# Fitting a minibinder to the strands of a GntR regulator

Exposed strands pose a double chemical problem. Their backbones need hydrogen-bond partners in the right register, while their side chains mix greasy patches with charges that are costly to pull out of water. Our target, a GntR family transcriptional regulator from Micromonospora, offers such a site. Every structure and binding effect here is a model's presumably reasonable guess, and none is measured.

The target: MIDFRAERAVYQQLADLLREEIASGRIGPGELLPSSKRLEQEHGVSRETVRRALAVLRGEGLIVTEPSYGTRVRVAEERKRVSVPRGASVISRPATAAEREQLDIPLGGHVLVVMVGGRVRGPVHAADRTELTTA

The starting 68-residue minibinder: QADEDFFRVEDDGTIIFNLDDVTFSGPTVVYVPSDDPDYLLLIIARRDKETGERRVTVDPVRKEDLEQ

Structure prediction before any mutation:
């Protein structure tokens, strides 16, 4: 719920709401976000507020905008799911230069390492193409 | 909800996730510092609406891109 009297900017609050919809899966991977006009009407906000909120989400890599195709949640199907067993921990660390080359990881990218009992278990995973799962 | 419960950031930029005992009372979206000053790490923890599985991603995000 947007609070026009709060110190947090309205566009950030709208971004928060949409981010929660995406993270909860109410708007799933590849699904369209509501149109800018609908967001304006639904939340009582200006077009500029909607633009700024979407820019935040786009910068976070949560959505993509394509001409003629609209704004969609980024497709999670491009990520390999790695199941984390009970009792395991996962380490995220910057990729080495060799790992960036071998795994085609962008600059600033991380790798994920699954640890069981203090020992590495399995391969190093490219974070940008991996989704960790627990049940 | 305390995001600290499921991850910890070390001094060298390593993030250690403890996904076993935490309340992913998600969704949770958290920015954490990276060891590269031009980037933040975006951690997203969510629950799959169909299976109930908890899912976590970690992505670098350029700070410059957050202003566009």
């Amino acid at each position: 719920m947007i609070d026009f009297r709060a110190e947090r900017a309205v566009y950030q609050q709208l971004a928060d709401l949409l981010r929660e919809e995406i993270a909860s899966g109410r708007i799933g991977p590849g699904e369209l976000l509501p149109s800018s006009k609908r967001l304006e009407q639904e939340h009582g906000v200006s077009r500029e507020t909607v633009r700024r909120a979407l820019a935040v989400l786009r910068g976070e890599g949560l959505i993509v905008t394509e001409p003629s195709y609209g704004t969609r949640v980024r497709v999670a199907e491009e990520r390999k799911r790695v199941s984390v067993p009970r009792g395991a921990s996962v380490i995220s660390r910057p990729a080495t230069a060799a790992e960036r080359e071998q795994l085609d990881i962008p600059l600033g990218g991380h790798v994920l390492v699954v640890m069981v009992g203090g020992r590495v278990r399995g391969p190093v995973h490219a974070a940008d193409r991996t989704e960790l799962t627990t049940a | 909800q305390a995001d600290e419960d499921f991850f910890r950031v070390e001094d060298d930029g390593t993030i250690i996730f403890n996904l076993d005992d935490v309340t992913f009372s998600g969704p949770t979206v958290v920015y954490v510092p990276s060891d590269d000053p031009d980037y933040l790490l975006l951690i997203i923890a969510r629950r799959d609406k169909e299976t109930g599985e908890r899912r976590v991603t970690v992505d670098p995000v350029r700070k410059e891109d957050l202003e566009q």

The binder's second strand pairs with target Val90 and Ser92, and its fifth with target Leu132 and Thr134. Each variant swaps residues in the incumbent, the best design so far. Residues are the binder's unless marked as the target's.

## 1. Phe24 and Pro27

Phenylalanine 24 to tyrosine, with proline 27 to lysine. Predicted outcome: loss of affinity. Loop residue Pro27 rests against target Glu20, Ala23 and Ser24, whereas the flexible lysine finds no lasting partner. Position 24 makes no stable contact either way, so the proline is the likelier cause.

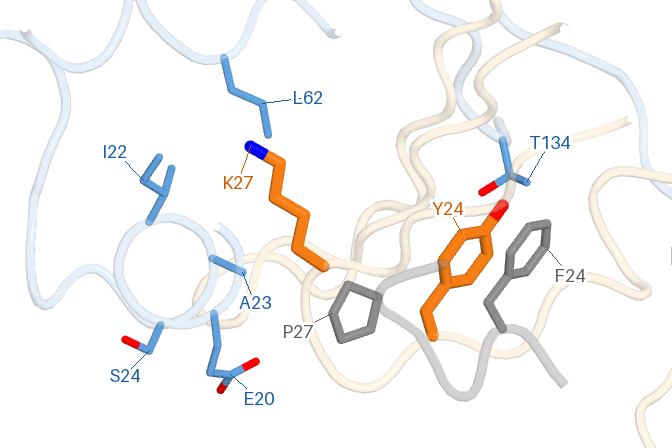
Proline 27 to lysine and phenylalanine 24 to tyrosine near target Glu20, Ala23 and Ser24, with old side chains gray, new ones orange and target residues blue. Dashes in these pictures mark polar contacts in a single prediction; the text goes by what most predictions agree on, which may be fewer bonds.

## 2. Leu66 and Gln68

Leucine 66 to asparagine and glutamine 68 to arginine, against the incumbent: weaker predicted binding. In the binder's tail, Leu66 leans on target Glu60, a contact the polar asparagine gives up. Arg68 only grazes target Arg52, a like charge.

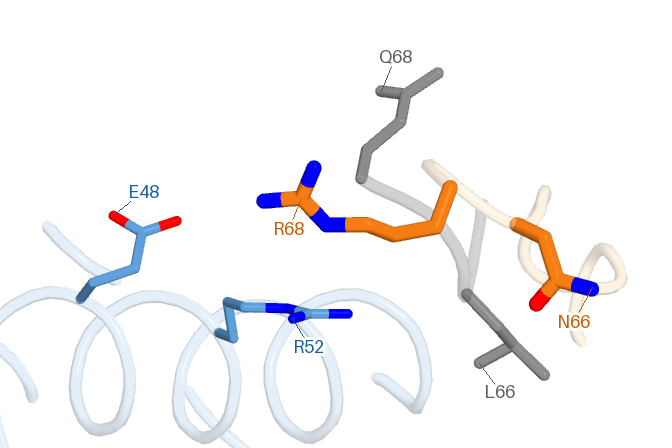
Glutamine 68 to arginine and leucine 66 to asparagine, with target Glu48 and Arg52 and the old binder laid onto the new pose.

## 3. Asp20 and Arg47

With aspartate 20 to methionine and arginine 47 to isoleucine, the variant is modelled to bind less strongly than the incumbent. Methionine keeps Asp20's contact with target Arg86 but loses its hydrogen bond to the backbone of target Gly87, plausibly the main cost. Ile47 drops a faint contact with target Ala23 and Ser24.

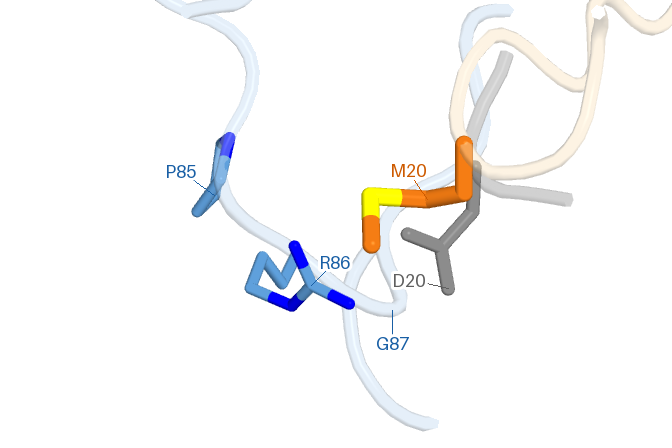
Aspartate 20 to methionine beside target Pro85, Arg86 and Gly87.

## 4. Phe17 and Asp36

Flagging phenylalanine 17 to leucine with aspartate 36 to histidine: predicted to be tighter than the incumbent. Leu17 preserves both backbone pairing and packing with target Val90. His36 reaches target Leu107, a nonpolar neighbour that may suit a ring better than a carboxylate. Arg54 also gains hydrogen bonds at target Thr133 and Thr134. Neither swap can claim sole credit, and both carry forward.

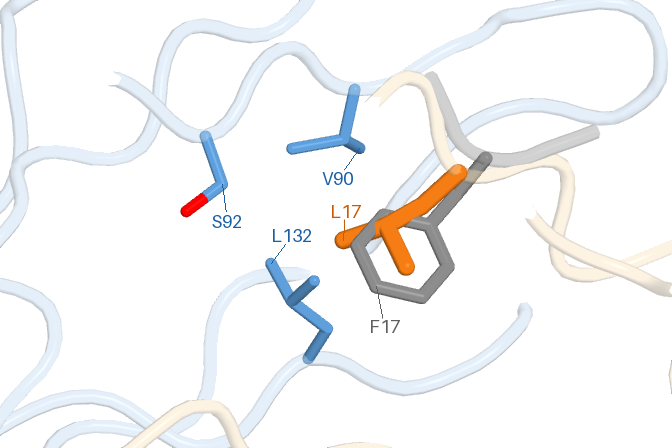
Phenylalanine 17 to leucine near target Val90, Ser92 and Leu132.

## 5. Tyr31 and Val58

After tyrosine 31 to glutamine and valine 58 to glycine, the binder is expected to hold on far more loosely than the incumbent. Tyr31 lies against target Glu60 and Val58 against target Leu112, but the variant cannot be placed reliably. Glycine removes a side chain and may also destabilize the fifth strand.

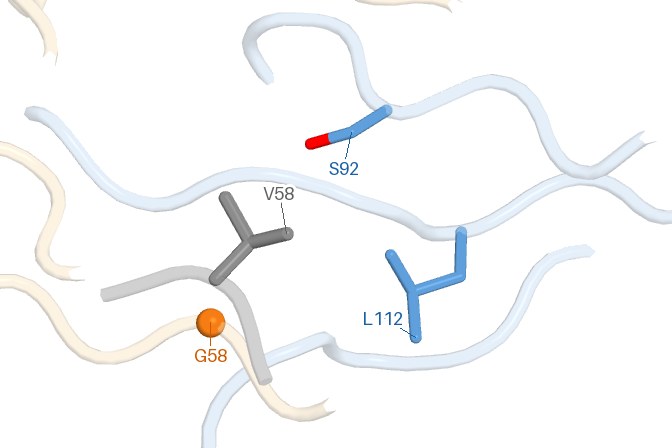
Valine 58 to glycine near target Ser92 and Leu112.

## 6. Ile16 and Asp20

Isoleucine 16 to aspartate, plus aspartate 20 to threonine, brings a large predicted loss of affinity. Position 16 still meets target Ile91, now setting a charge against hydrocarbon. Thr20 touches target Arg86 but lacks the bond to target Gly87, and Arg54's recently gained bonds vanish. Either swap could be responsible.

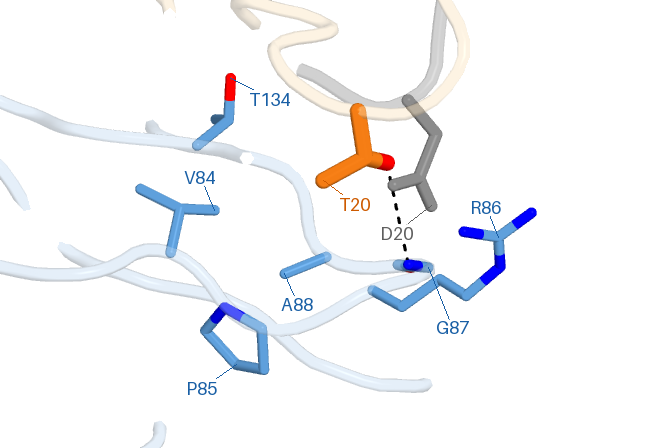
Aspartate 20 to threonine near target Arg86, Gly87 and Ala88.

## 7. Thr14 and Tyr39

Threonine 14 to lysine and tyrosine 39 to lysine, against the incumbent: roughly equivalent in the prediction. Lys14 settles onto target Ile91 and Arg93, which threonine only brushes, while Lys39 gives up most of the ring's contact with target Leu107 and Gly108. The effects may cancel, and the incumbent stays.

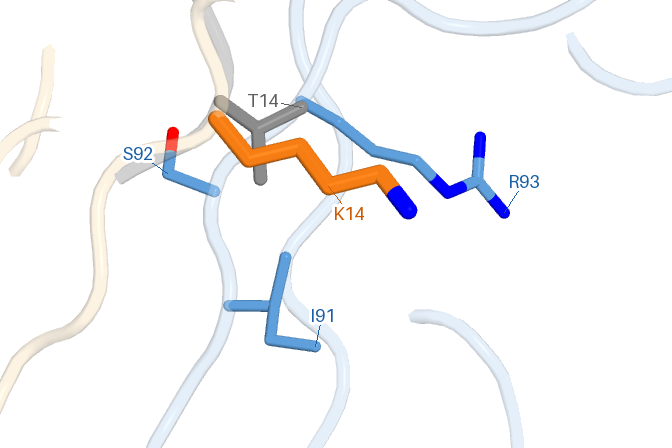
Threonine 14 to lysine beside target Ile91, Ser92 and Arg93.

## 8. Val56 and Pro60

With valine 56 to arginine and proline 60 to phenylalanine, modelled binding is much less strong than the incumbent's. Val56 pairs with and packs against target Leu132, and Pro60 sits on target Gly108. No dependable arrangement emerges for the variant, perhaps because these snug spots cannot take a long charged chain or a bulky ring.

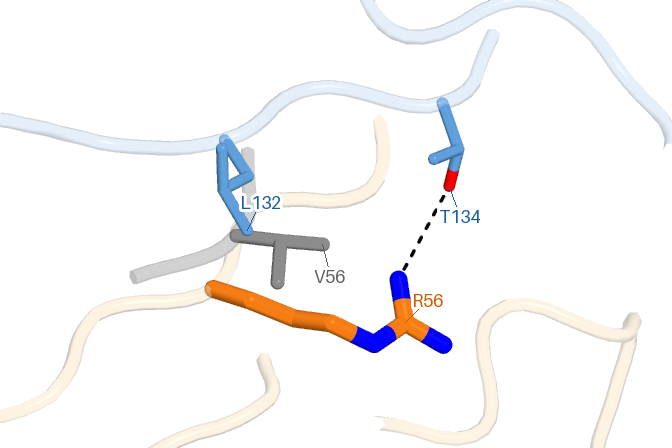
Valine 56 to arginine near target Leu132 and Thr134.

## 9. Tyr39 and Arg47

Tyrosine 39 to phenylalanine with arginine 47 to lysine is flagged as probably tighter than the incumbent. Phe39 still covers target Leu107 and Gly108, suggesting that the hydroxyl is dispensable on this nonpolar patch. Lys47 loses a faint touch on target Ala23, and Arg46 loses its salt bridge to target Glu131, so the contacts do not explain the gain. Both swaps carry forward.

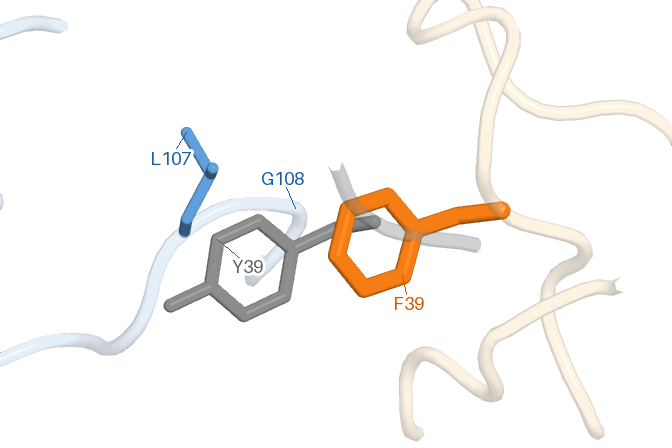
Tyrosine 39 to phenylalanine beside target Leu107 and Gly108.

## 10. Ile15 and Lys49

After isoleucine 15 to valine and lysine 49 to proline, the predicted grip is looser than the incumbent's. Val15 keeps the backbone bond to target Ser92, and Pro49, in a loop, just skims target Gly25. Neither contact accounts for the drop.

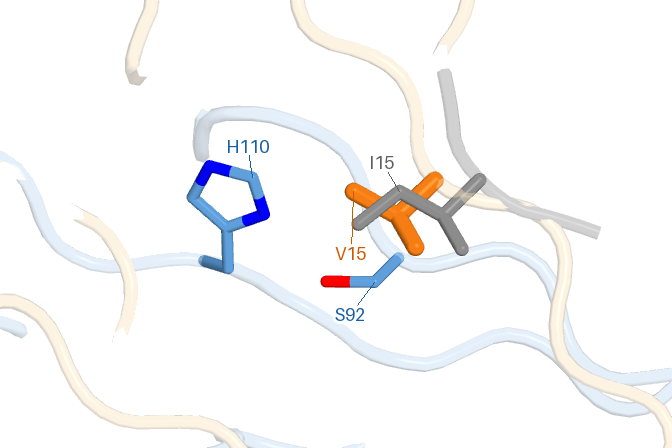
Isoleucine 15 to valine near target Ser92 and His110.

## 11. Ile15 and Ile44

Isoleucine 15 to valine, now with isoleucine 44 to valine. Predicted outcome: loss of affinity. Pairing with target Ser92 survives, Val44 grazes target Leu62, and Arg46 even regains its salt bridge, though Pro60 slips off target Gly109. Trimming both strand side chains might loosen the binder's own packing.

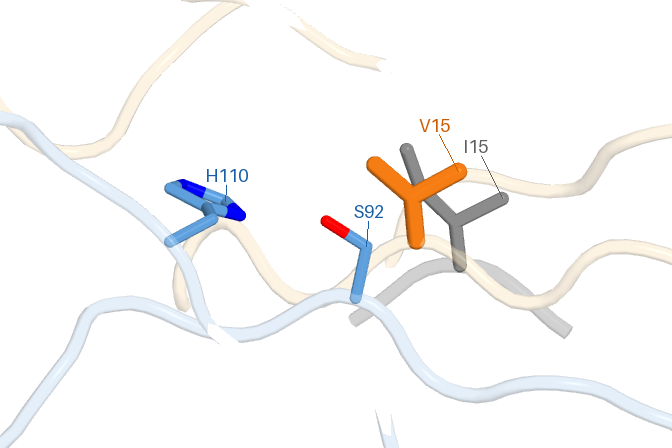
Isoleucine 15 to valine, shown with target Ser92 and His110.

## 12. Leu19 and Leu66

Leucine 19 to serine and leucine 66 to alanine, against the incumbent: far weaker predicted binding, with no trustworthy placement. Leu19 nestles among target Val84, Leu132, Thr133 and Thr134, a space that small, polar serine is unlikely to fill. Leu66 has no lasting contact in this incumbent, making position 19 the stronger suspect.

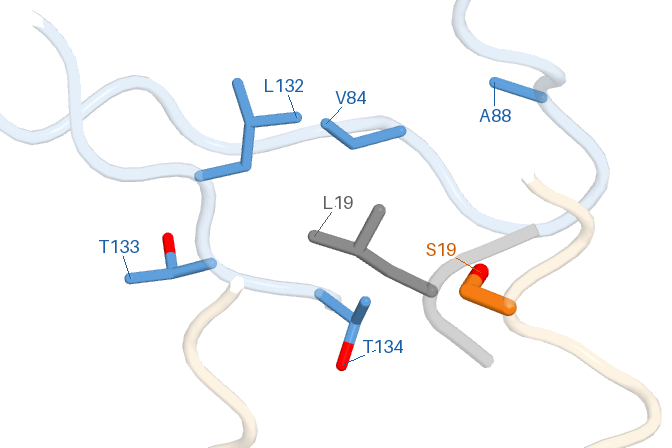
Leucine 19 to serine among target Val84, Leu132, Thr133 and Thr134.

## 13. Ile15 and Pro60

With isoleucine 15 to valine and proline 60 to alanine, the variant is computed to bind about as strongly as the incumbent, which stays. Val15 again pairs with target Ser92. Ala60 thins the contact with target Gly108 and Gly109, while Tyr31 gains a possibly compensating hydrogen bond to target Glu60. Valine at 15 is thus not always costly.

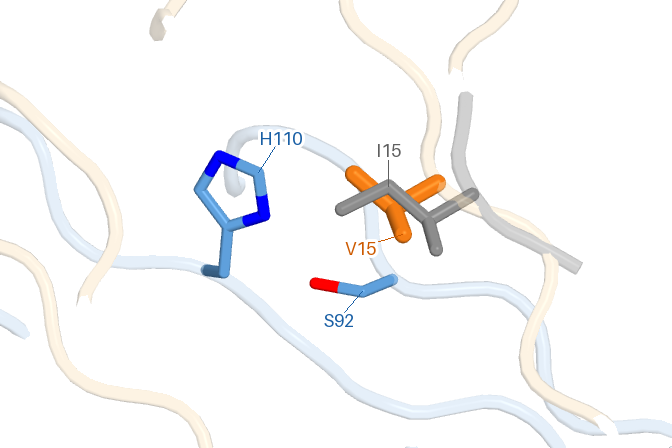
Isoleucine 15 to valine beside target Ser92 and His110.

## 14. Val29 and Lys49

Flagging valine 29 to isoleucine with lysine 49 to proline: the prediction is barely distinguishable from the incumbent's. Neither position holds a contact before or after, which may explain the tolerance. Nothing carries forward.

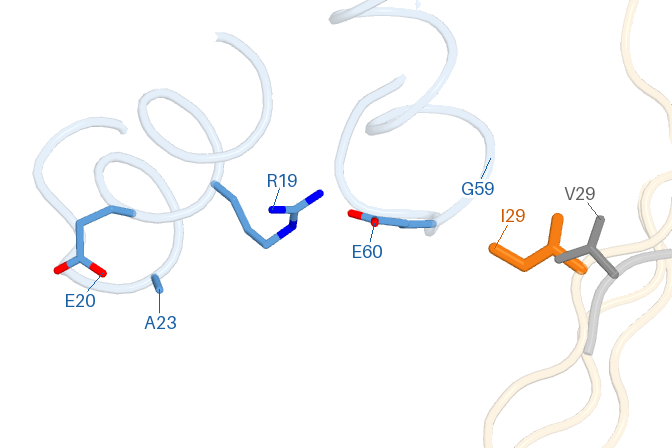
Valine 29 to isoleucine near target Arg19, Glu20 and Ala23.

## 15. Thr28 and Val29

After threonine 28 to asparagine and valine 29 to threonine, the binder is expected to hold on about as tightly as the incumbent. Neither old nor new side chains engage the target steadily, so extra polarity seems harmless here. The incumbent remains.

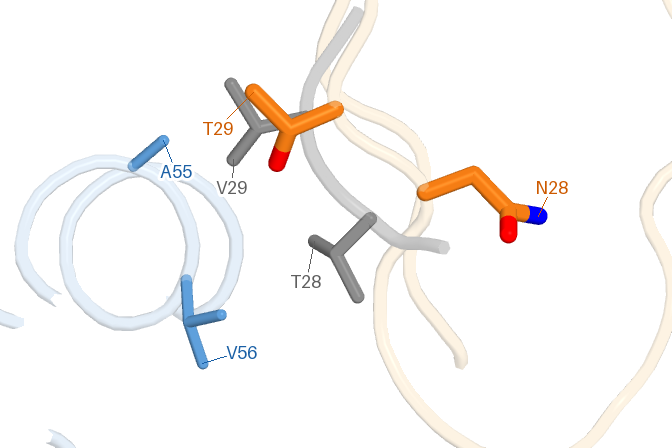
Valine 29 to threonine and threonine 28 to asparagine, with target Ala55 and Val56 and the old binder laid onto the new pose.

## 16. Arg54 and Gln68

Arginine 54 to tyrosine, with glutamine 68 to tryptophan, gives a predicted loss of affinity. Tyr54 retains the hydrogen bonds to target Thr134 but not arginine's packing there, and Leu19 loses target Val84 and Thr133. Trp68 finds no partner. The rigid ring at 54 may unsettle Leu19's fit.

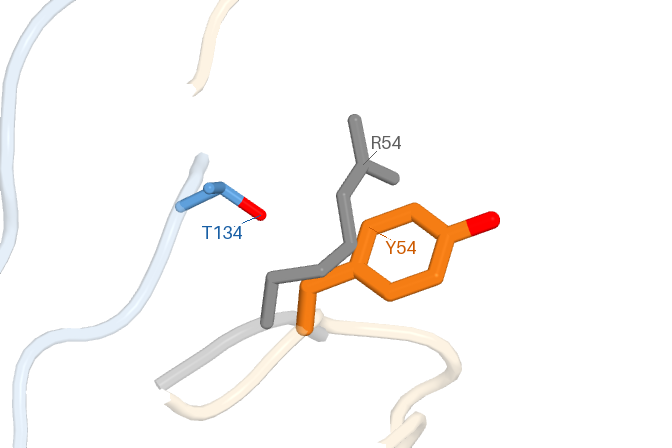
Arginine 54 to tyrosine beside target Thr134.

## 17. Asp20 and Leu66

Aspartate 20 to asparagine and leucine 66 to isoleucine, against the incumbent: much weaker in the model. Asparagine resembles aspartate without its charge, yet loses the bond to target Gly87 and merely brushes that loop. Leu19 again leaves target Val84 and Thr133, while Ile66 grazes target Val56 and Glu60. Every Asp20 replacement loses this bond, suggesting the carboxylate matters, though none is tested alone.

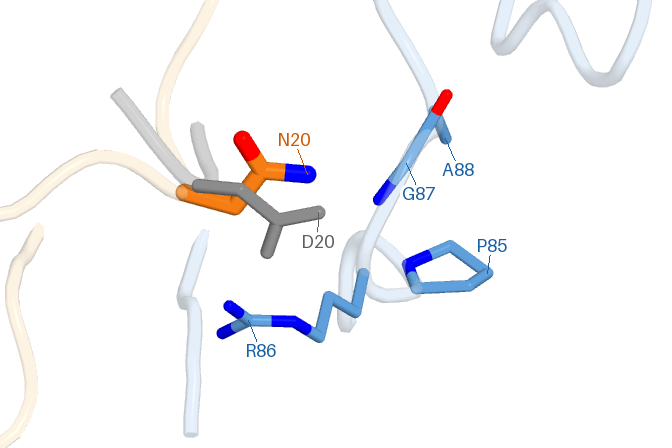
Aspartate 20 to asparagine near target Pro85, Arg86, Gly87 and Ala88.

## What this target wants

The best design is variant 9, carrying Leu17, His36, Phe39 and Lys47. It has a confidently modelled interface and far better predicted binding than the start.

Its sequence: QADEDFFRVEDDGTIILNLDDVTFSGPTVVYVPSDHPDFLLLIIARKDKETGERRVTVDPVRKEDLEQ

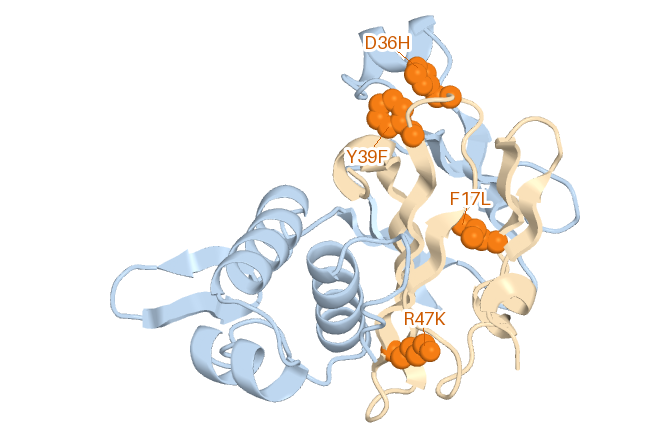
The final complex, with the target pale blue, the binder pale orange and side chains that differ from the start as orange spheres.

The predictions favor backbone pairing on both sides of the site: Ile15 and Leu17 with target Ser92 and Val90, and Arg54 and Val56 with target Thr134 and Leu132. Between these, they favor a hydrophobic leucine at 19, by target Val84 and Leu132, and an aspartate at 20 to bond with target Gly87.

Rings at 36 and 39 appear to suit target Leu107, and a compact residue at 60 suits target Gly108 and Gly109. Arg55 and Asp59 form salt bridges with target Glu131 and Arg79, although no variant tests them. Positions 28 and 29 look forgiving.

With the caveat that every swap comes paired, the predictions argue against replacing Asp20, shrinking Leu19, putting charge at 16 or 56, adding bulk at 60, or stripping side chains at 31 and 58.